The starting design is a nanobody modelled against a mostly helical face of the bacterial small ribosomal subunit protein bS20.

Target: MANIKQQKKRIRLAEKQRLRNRHAKSSIKTLFKRLEAQVADGQTDEAARTATFLTSRIDKAAAKGVLHKNNAAHKKSRVAHTLARLSA

Starting nanobody: EVQLVESGGGLVQAGGSLRLSCAASGFGFRWYSMGWYRQAPGKQRVVVALIGILGNTDYANSVKGRFTISRDNAKNTVYLQMNSLKPEDTAVYYCARLALGRRGLETSWGQGTQVTVSS

Predicted structure:
């Protein structure tokens, strides 16, 4: 059974990781909004660059355990769907 | 290996209807956006309809209100219901899987199914 000092350390580390995870998820949401706007405005080069960066951030989040593998696959599929609208 | 097999094409009179099917295999179908594209003779392949993994859809302006894309994850199948067909809808219709590669969108294609609409 962990002593009180070890338990307090675990609580502080969990809070730090929770904040990092929230920031990573918020960044991904912001990048999706940017991608959607770029595609809606027909900004093909900008959208391709944003999609590449967004894909990298999704992969990093999955590698760090911030996103489950299946959730990361869902988000990358959404990136592809959004880019496909440029050829509509 | 990704395999997409289209069916349901044919010859139909203007104003008629067709339903295209695309049977998918070799990948986790539910995890990918899918689409229908078409290529008329002498023209580039263009998007007709897209469907996301949550069932969200997009359509080319020329087919809105006439065409409906749907998917059935249990059957690994995507459909295109085509109503009020016009001669300008005549094309080879291709099922597509939308994926990301290192250089952006990487699309896998089926062999296509011919749709011919006579006036």
């Amino acid at each position: 059974m962990a002593n009180i000092k070890q338990q307090k350390k675990r609580i502080r580390l969990a809070e730090k990781q929770r904040l990092r995870n929230r920031h990573a998820k918020s960044s991904i949401k912001t990048l999706f909004k940017r991608l959607e706007a770029q595609v809606a405005d027909g900004q093909t080069d900008e959208a391709a660059r944003t999609a590449t960066f967004l894909t990298s951030r999704i992969d990093k989040a999955a590698a760090k355990g911030v996103l489950h593998k299946n959730n990361a696959a869902h988000k990358k599929s959404r990136v592809a769907h959004t880019l496909a609208r440029l050829s509509a | 290996e990704v395999q997409l097999v289209e069916s349901g094409g044919g010859l139909v009179q203007a104003g008629g209807s067709l339903r295209l099917s695309c049977a998918a295999s070799g990948f986790g179908f539910r995890w990918y956006s899918m689409g229908w594209y078409r290529q008329a003779p002498g023209k580039q392949r263009v998007v007709v309809a897209l469907i996301g993994i949550l069932g969200n859809t997009d359509y080319a302006n020329s087919v809105k209100g006439r065409f409906t894309i749907s998917r059935d994850n249990a059957k690994n199948t995507v459909y295109l219901q085509m109503n009020s067909l016009k001669p300008e809808d005549t094309a080879v219709y291709y099922c597509a899987r939308l994926a990301l590669g290192r250089r952006g969108l990487e699309t896998s294609w089926g062999q296509g199914t011919q749709v011919t609409v006579s006036s």

Numbering runs sequentially along each chain, without an antibody scheme. In the binder's CDR1, Trp31 rests on target Asn70 and Ser33 hydrogen-bonds to target Ser77. CDR2 lies along target His74, Ser77, His81, Ala84 and Arg85, while CDR3 sets leucines against the patch around target Ala80. All structures and binding effects here come from computation, not measurement.

What happens when the first round changes the binder's Leu100 to Val, in CDR3?

Result: A large predicted gain, making this the current lead. Valine keeps leucine's contacts with target Val79 and Ala80 and trades Thr55 and Lys76 for Ala51. The backbones of binder Gly101 and Gly104 now hydrogen-bond to target Thr52, suggesting that the shorter side chain lets the loop settle closer.

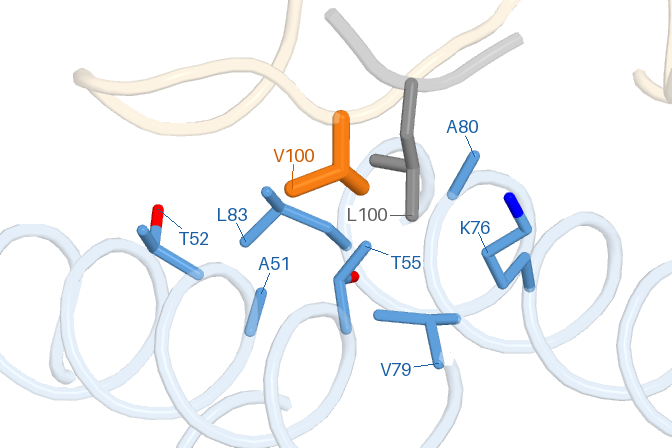
Leu100 to Val, with the old side chain gray, the new one orange and target residues, including Ala51, Thr52, Val79 and Ala80, blue. These views use one predicted model apiece and draw its polar contacts as dashes; a bond that most other predictions lack is treated as absent in the text.

How does Ile53 to Leu, in CDR2, compare?

Result: Predicted binding is about the same, and isoleucine stays. Both isomers lie against target His74 and Ser77, so the position of the branch seems to matter little.

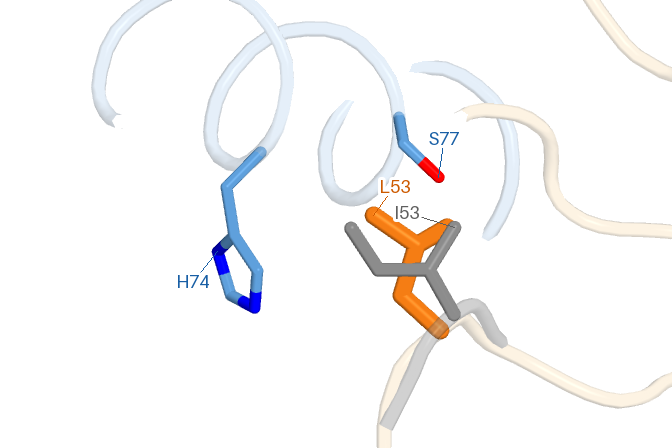
Ile53 to Leu beside target His74 and Ser77.

What about Leu54 to Asp, one position along?

Result: The swap is expected to help and joins the current lead. Leucine only leans on target His74, whereas aspartate also hydrogen-bonds to it. A carboxylate suits histidine's polar ring, which may outweigh binder Ser33 losing some of its bonding to target Ser77.

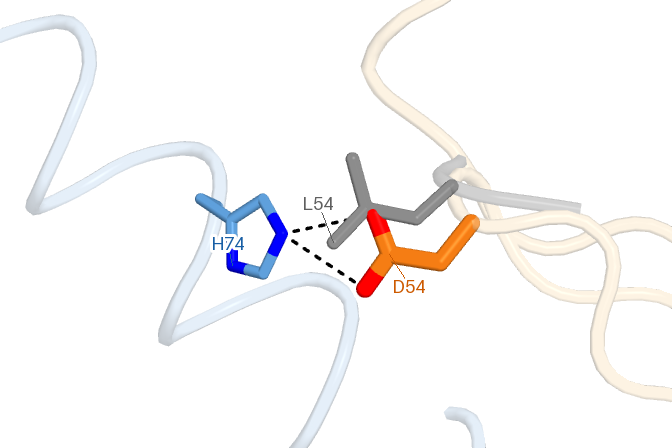
Leu54 to Asp beside target His74.

What does Ile53 to Arg do?

Result: It is predicted to diminish binding sharply. The pose shifts, and residue 53 leaves target His74 and Ser77 for Asp45, while binder Trp31 comes away from target Asn70 and Ala73. The original site probably cannot accommodate a long, positive side chain.

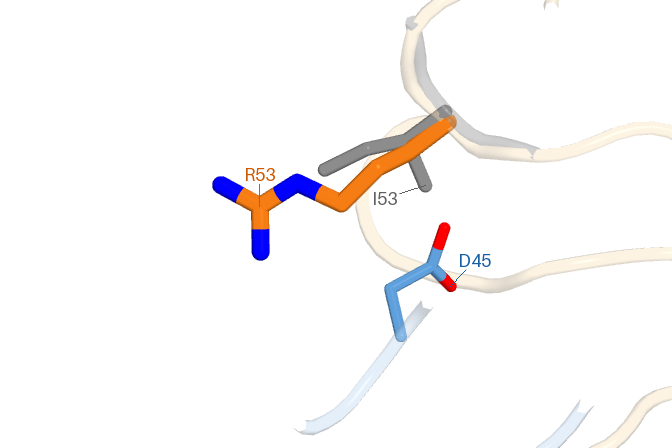
Ile53 to Arg near target Asp45, with the old binder laid onto the new pose.

In CDR1, how does Tyr32 to Asp fare?

Result: The calculation strongly disfavors it. Either residue only grazes target Ser77, and binder Ser33 even gains a hydrogen bond, so the contacts do not explain the drop. The tyrosine ring may support the loop's own shape.

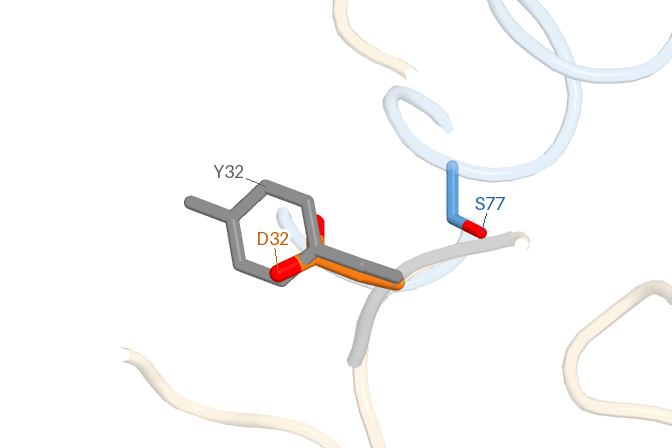
Tyr32 to Asp near target Ser77.

And Tyr32 to Asn?

Result: This is expected to hurt, though less severely, and tyrosine stays. Contact with target Ser77 remains marginal, and binder Ser33 again gains bonding. Losing the ring plausibly costs something in both rounds, with aspartate's charge adding a further penalty.

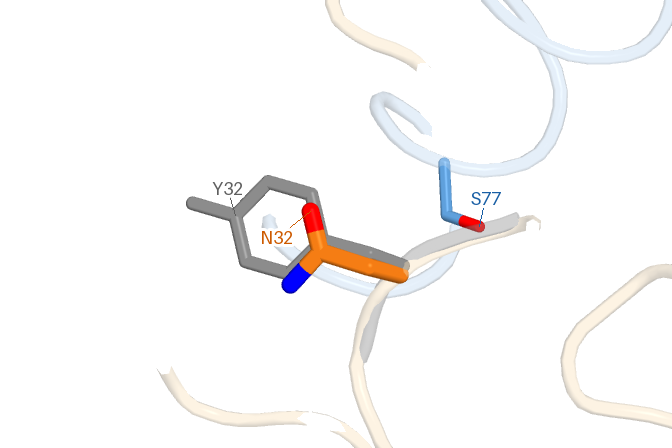
Tyr32 to Asn near target Ser77.

What comes of Arg103 to Ser, in CDR3?

Result: The prediction hardly moves, and the swap is not kept. Both side chains merely brush target Ala48 and Thr52, so arginine's length and charge appear to contribute little here.

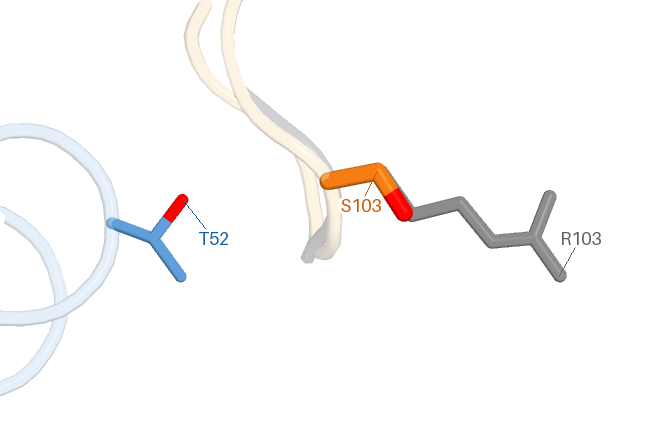
Arg103 to Ser near target Thr52.

How does CDR2 respond to Asp58 to Leu?

Result: A large predicted loss. Aspartate hydrogen-bonds to target His81 and forms a salt bridge with Arg85. Leucine still touches that arginine but can supply neither polar interaction, a likely reason for the drop. Binder Leu50 also loses contact with target Arg85.

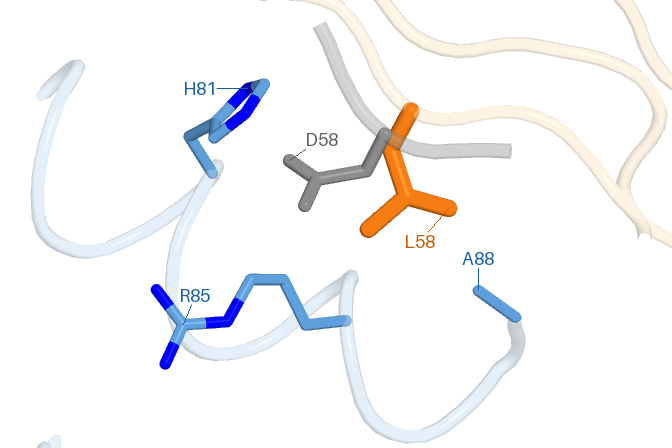
Asp58 to Leu with target His81, Arg85 and Ala88.

What is the effect of Ser33 to Tyr, in CDR1?

Result: It is strongly disfavored by the calculation, which cannot place the binder reliably. In the current lead, serine hydrogen-bonds to target His81 and the backbone of Ser77. An aromatic ring probably needs more room than this close approach allows.

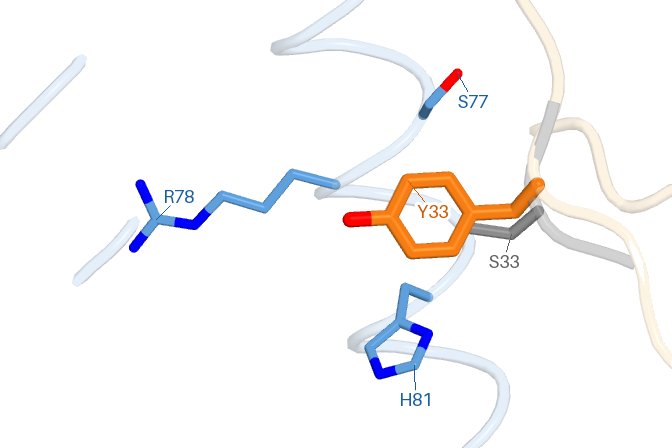
Ser33 to Tyr with target Ser77, Arg78 and His81.

Back in CDR3, what does Val100 to Gln bring?

Result: Binding is predicted to diminish greatly. Glutamine still meets target Thr55, Val79 and Ala80, but the Ala51 contact and the loop's backbone bonds to target Thr52 disappear. Leucine lacks those bonds too, suggesting that longer side chains, polar or not, hold the loop away.

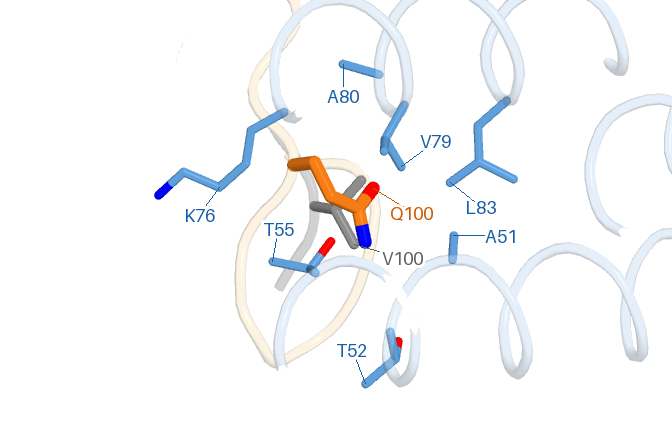
Val100 to Gln among target residues including Ala51, Thr52, Thr55, Val79 and Ala80.

How does Ser33 to His turn out?

Result: The swap is expected to hurt badly, and no dependable binding arrangement emerges from which to read contacts. As with tyrosine, a ring may be too bulky for serine's place beside target Ser77 and His81.

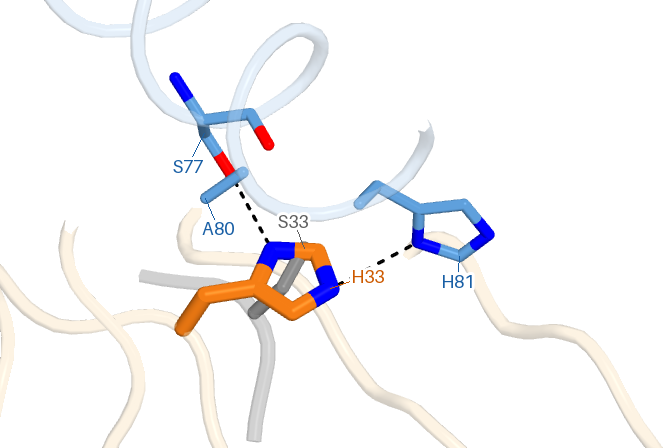
Ser33 to His with target Ser77, Ala80 and His81.

What follows from Leu105 to Ile, in CDR3?

Result: A steep predicted loss. Leucine spans target Ala80, Leu83 and Ala84, while isoleucine misses Ala80. Both are hydrophobic, so shape is the likelier cause: branching next to the backbone may fit this patch poorly.

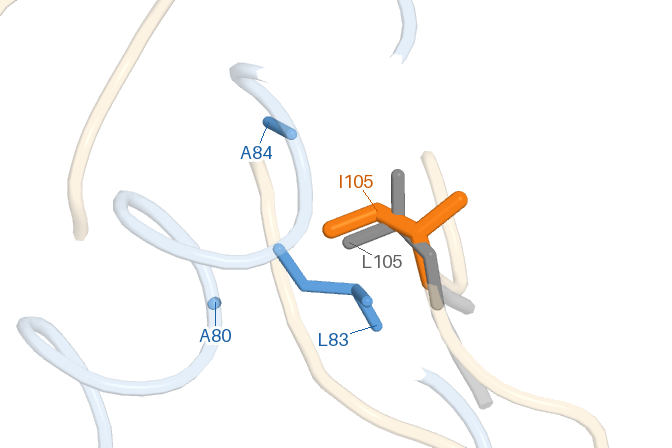
Leu105 to Ile against target Ala80, Leu83 and Ala84.

And the neighboring swap, Gly104 to Thr?

Result: The calculation disfavors it by a wide margin. Threonine touches target Ala48 but gives up glycine's backbone bond to Thr52, and binder Val100 parts from target Ala51. Glycine's small size and flexibility may be what lets the loop lie close.

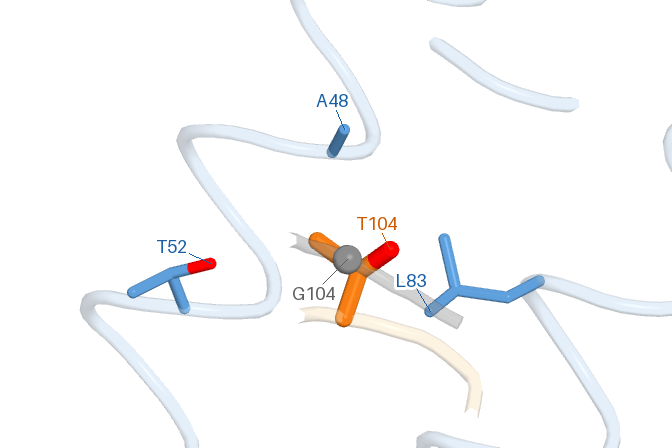
Gly104 to Thr with target Ala48, Thr52 and Leu83.

In CDR2, what happens with Ile53 to Asp?

Result: It is predicted to boost binding and is carried forward alongside Val100 and Asp54. Aspartate keeps isoleucine's contacts with target His74 and Ser77 and adds hydrogen bonds to both, which likely suits this polar spot. Nearby bonds rearrange: binder Ser33 gains bonding to target Ser77 but loses its bond to His81, and binder Asp54 no longer hydrogen-bonds to target His74.

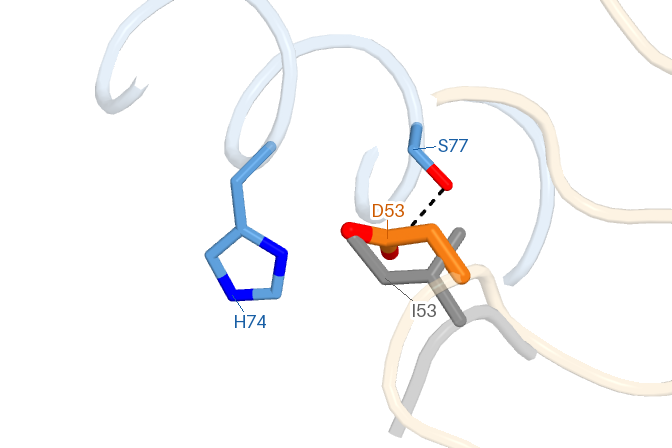
Ile53 to Asp beside target His74 and Ser77.

How does Asp53 to Asn compare with that new lead?

Result: A predicted loss, so aspartate stays. Asparagine still hydrogen-bonds to target His74 and Ser77 but sits less snugly against the histidine. As the side chains are similar in size, the negative charge may make the difference.

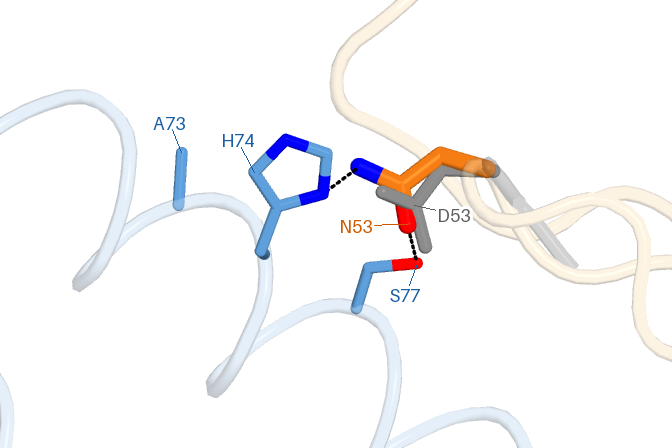
Asp53 to Asn with target Ala73, His74 and Ser77.

What does Ala99 to Pro do in CDR3?

Result: It is expected to hurt greatly, and the binder's placement becomes uncertain. Alanine only skims target Ala80, so a lost contact is an unlikely cause. Proline restricts the backbone and removes its amide hydrogen, which could distort the loop.

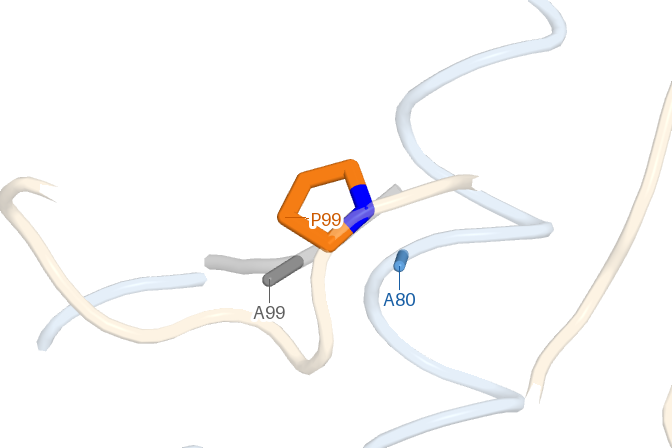
Ala99 to Pro near target Ala80.

What about Ala99 to Ile?

Result: Predicted binding is essentially unchanged, and alanine stays. Isoleucine likewise makes little contact with target Ala80, although binder Val100 loses touch with target Thr55. This tolerance of bulk points to the backbone as proline's problem.

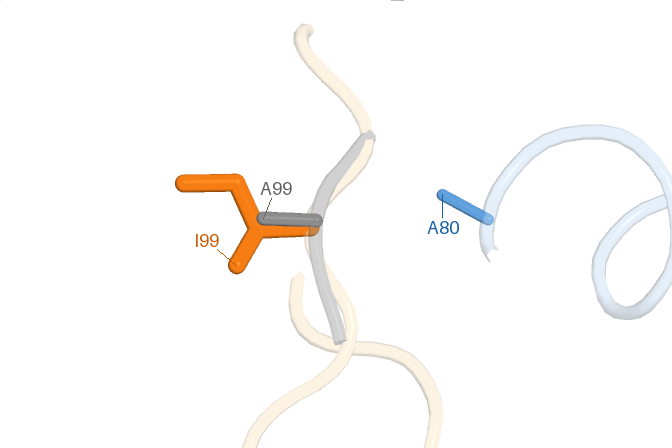
Ala99 to Ile near target Ala80.

Which design ranks highest overall?

It combines Leu100 to Val, Leu54 to Asp and Ile53 to Asp, for a large predicted gain over the start and a confidently modelled interface.

Final nanobody: EVQLVESGGGLVQAGGSLRLSCAASGFGFRWYSMGWYRQAPGKQRVVVALIGDDGNTDYANSVKGRFTISRDNAKNTVYLQMNSLKPEDTAVYYCARLAVGRRGLETSWGQGTQVTVSS

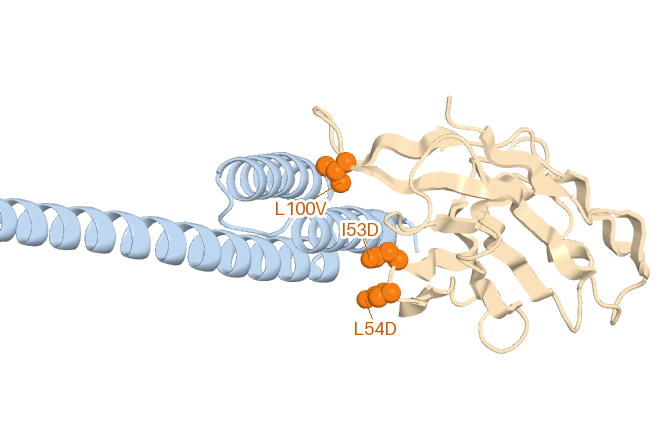
The whole final complex, with the target pale blue, the binder pale orange and the side chains that differ from the start as orange spheres.

What does this target want from a binder?

Along the polar stretch of target His74, Ser77, His81 and Arg85, the predictions favor short hydrogen-bonding side chains: aspartate at binder positions 53, 54 and 58, and serine at 33. Against the hydrophobic patch around target Ala80, they favor a compact valine at binder position 100 and leucine at 105, with glycine at 104 so that the CDR3 backbone can reach target Thr52. Binder Trp31, Val47 and Leu50 add further contact, though no round tests them.

On the binder, the calculations disfavor rings at 33, arginine at 53, leucine at 58, proline at 99, longer side chains at 100, threonine at 104 and isoleucine at 105. They also favor keeping Tyr32 over a small polar replacement, even though it scarcely meets the target.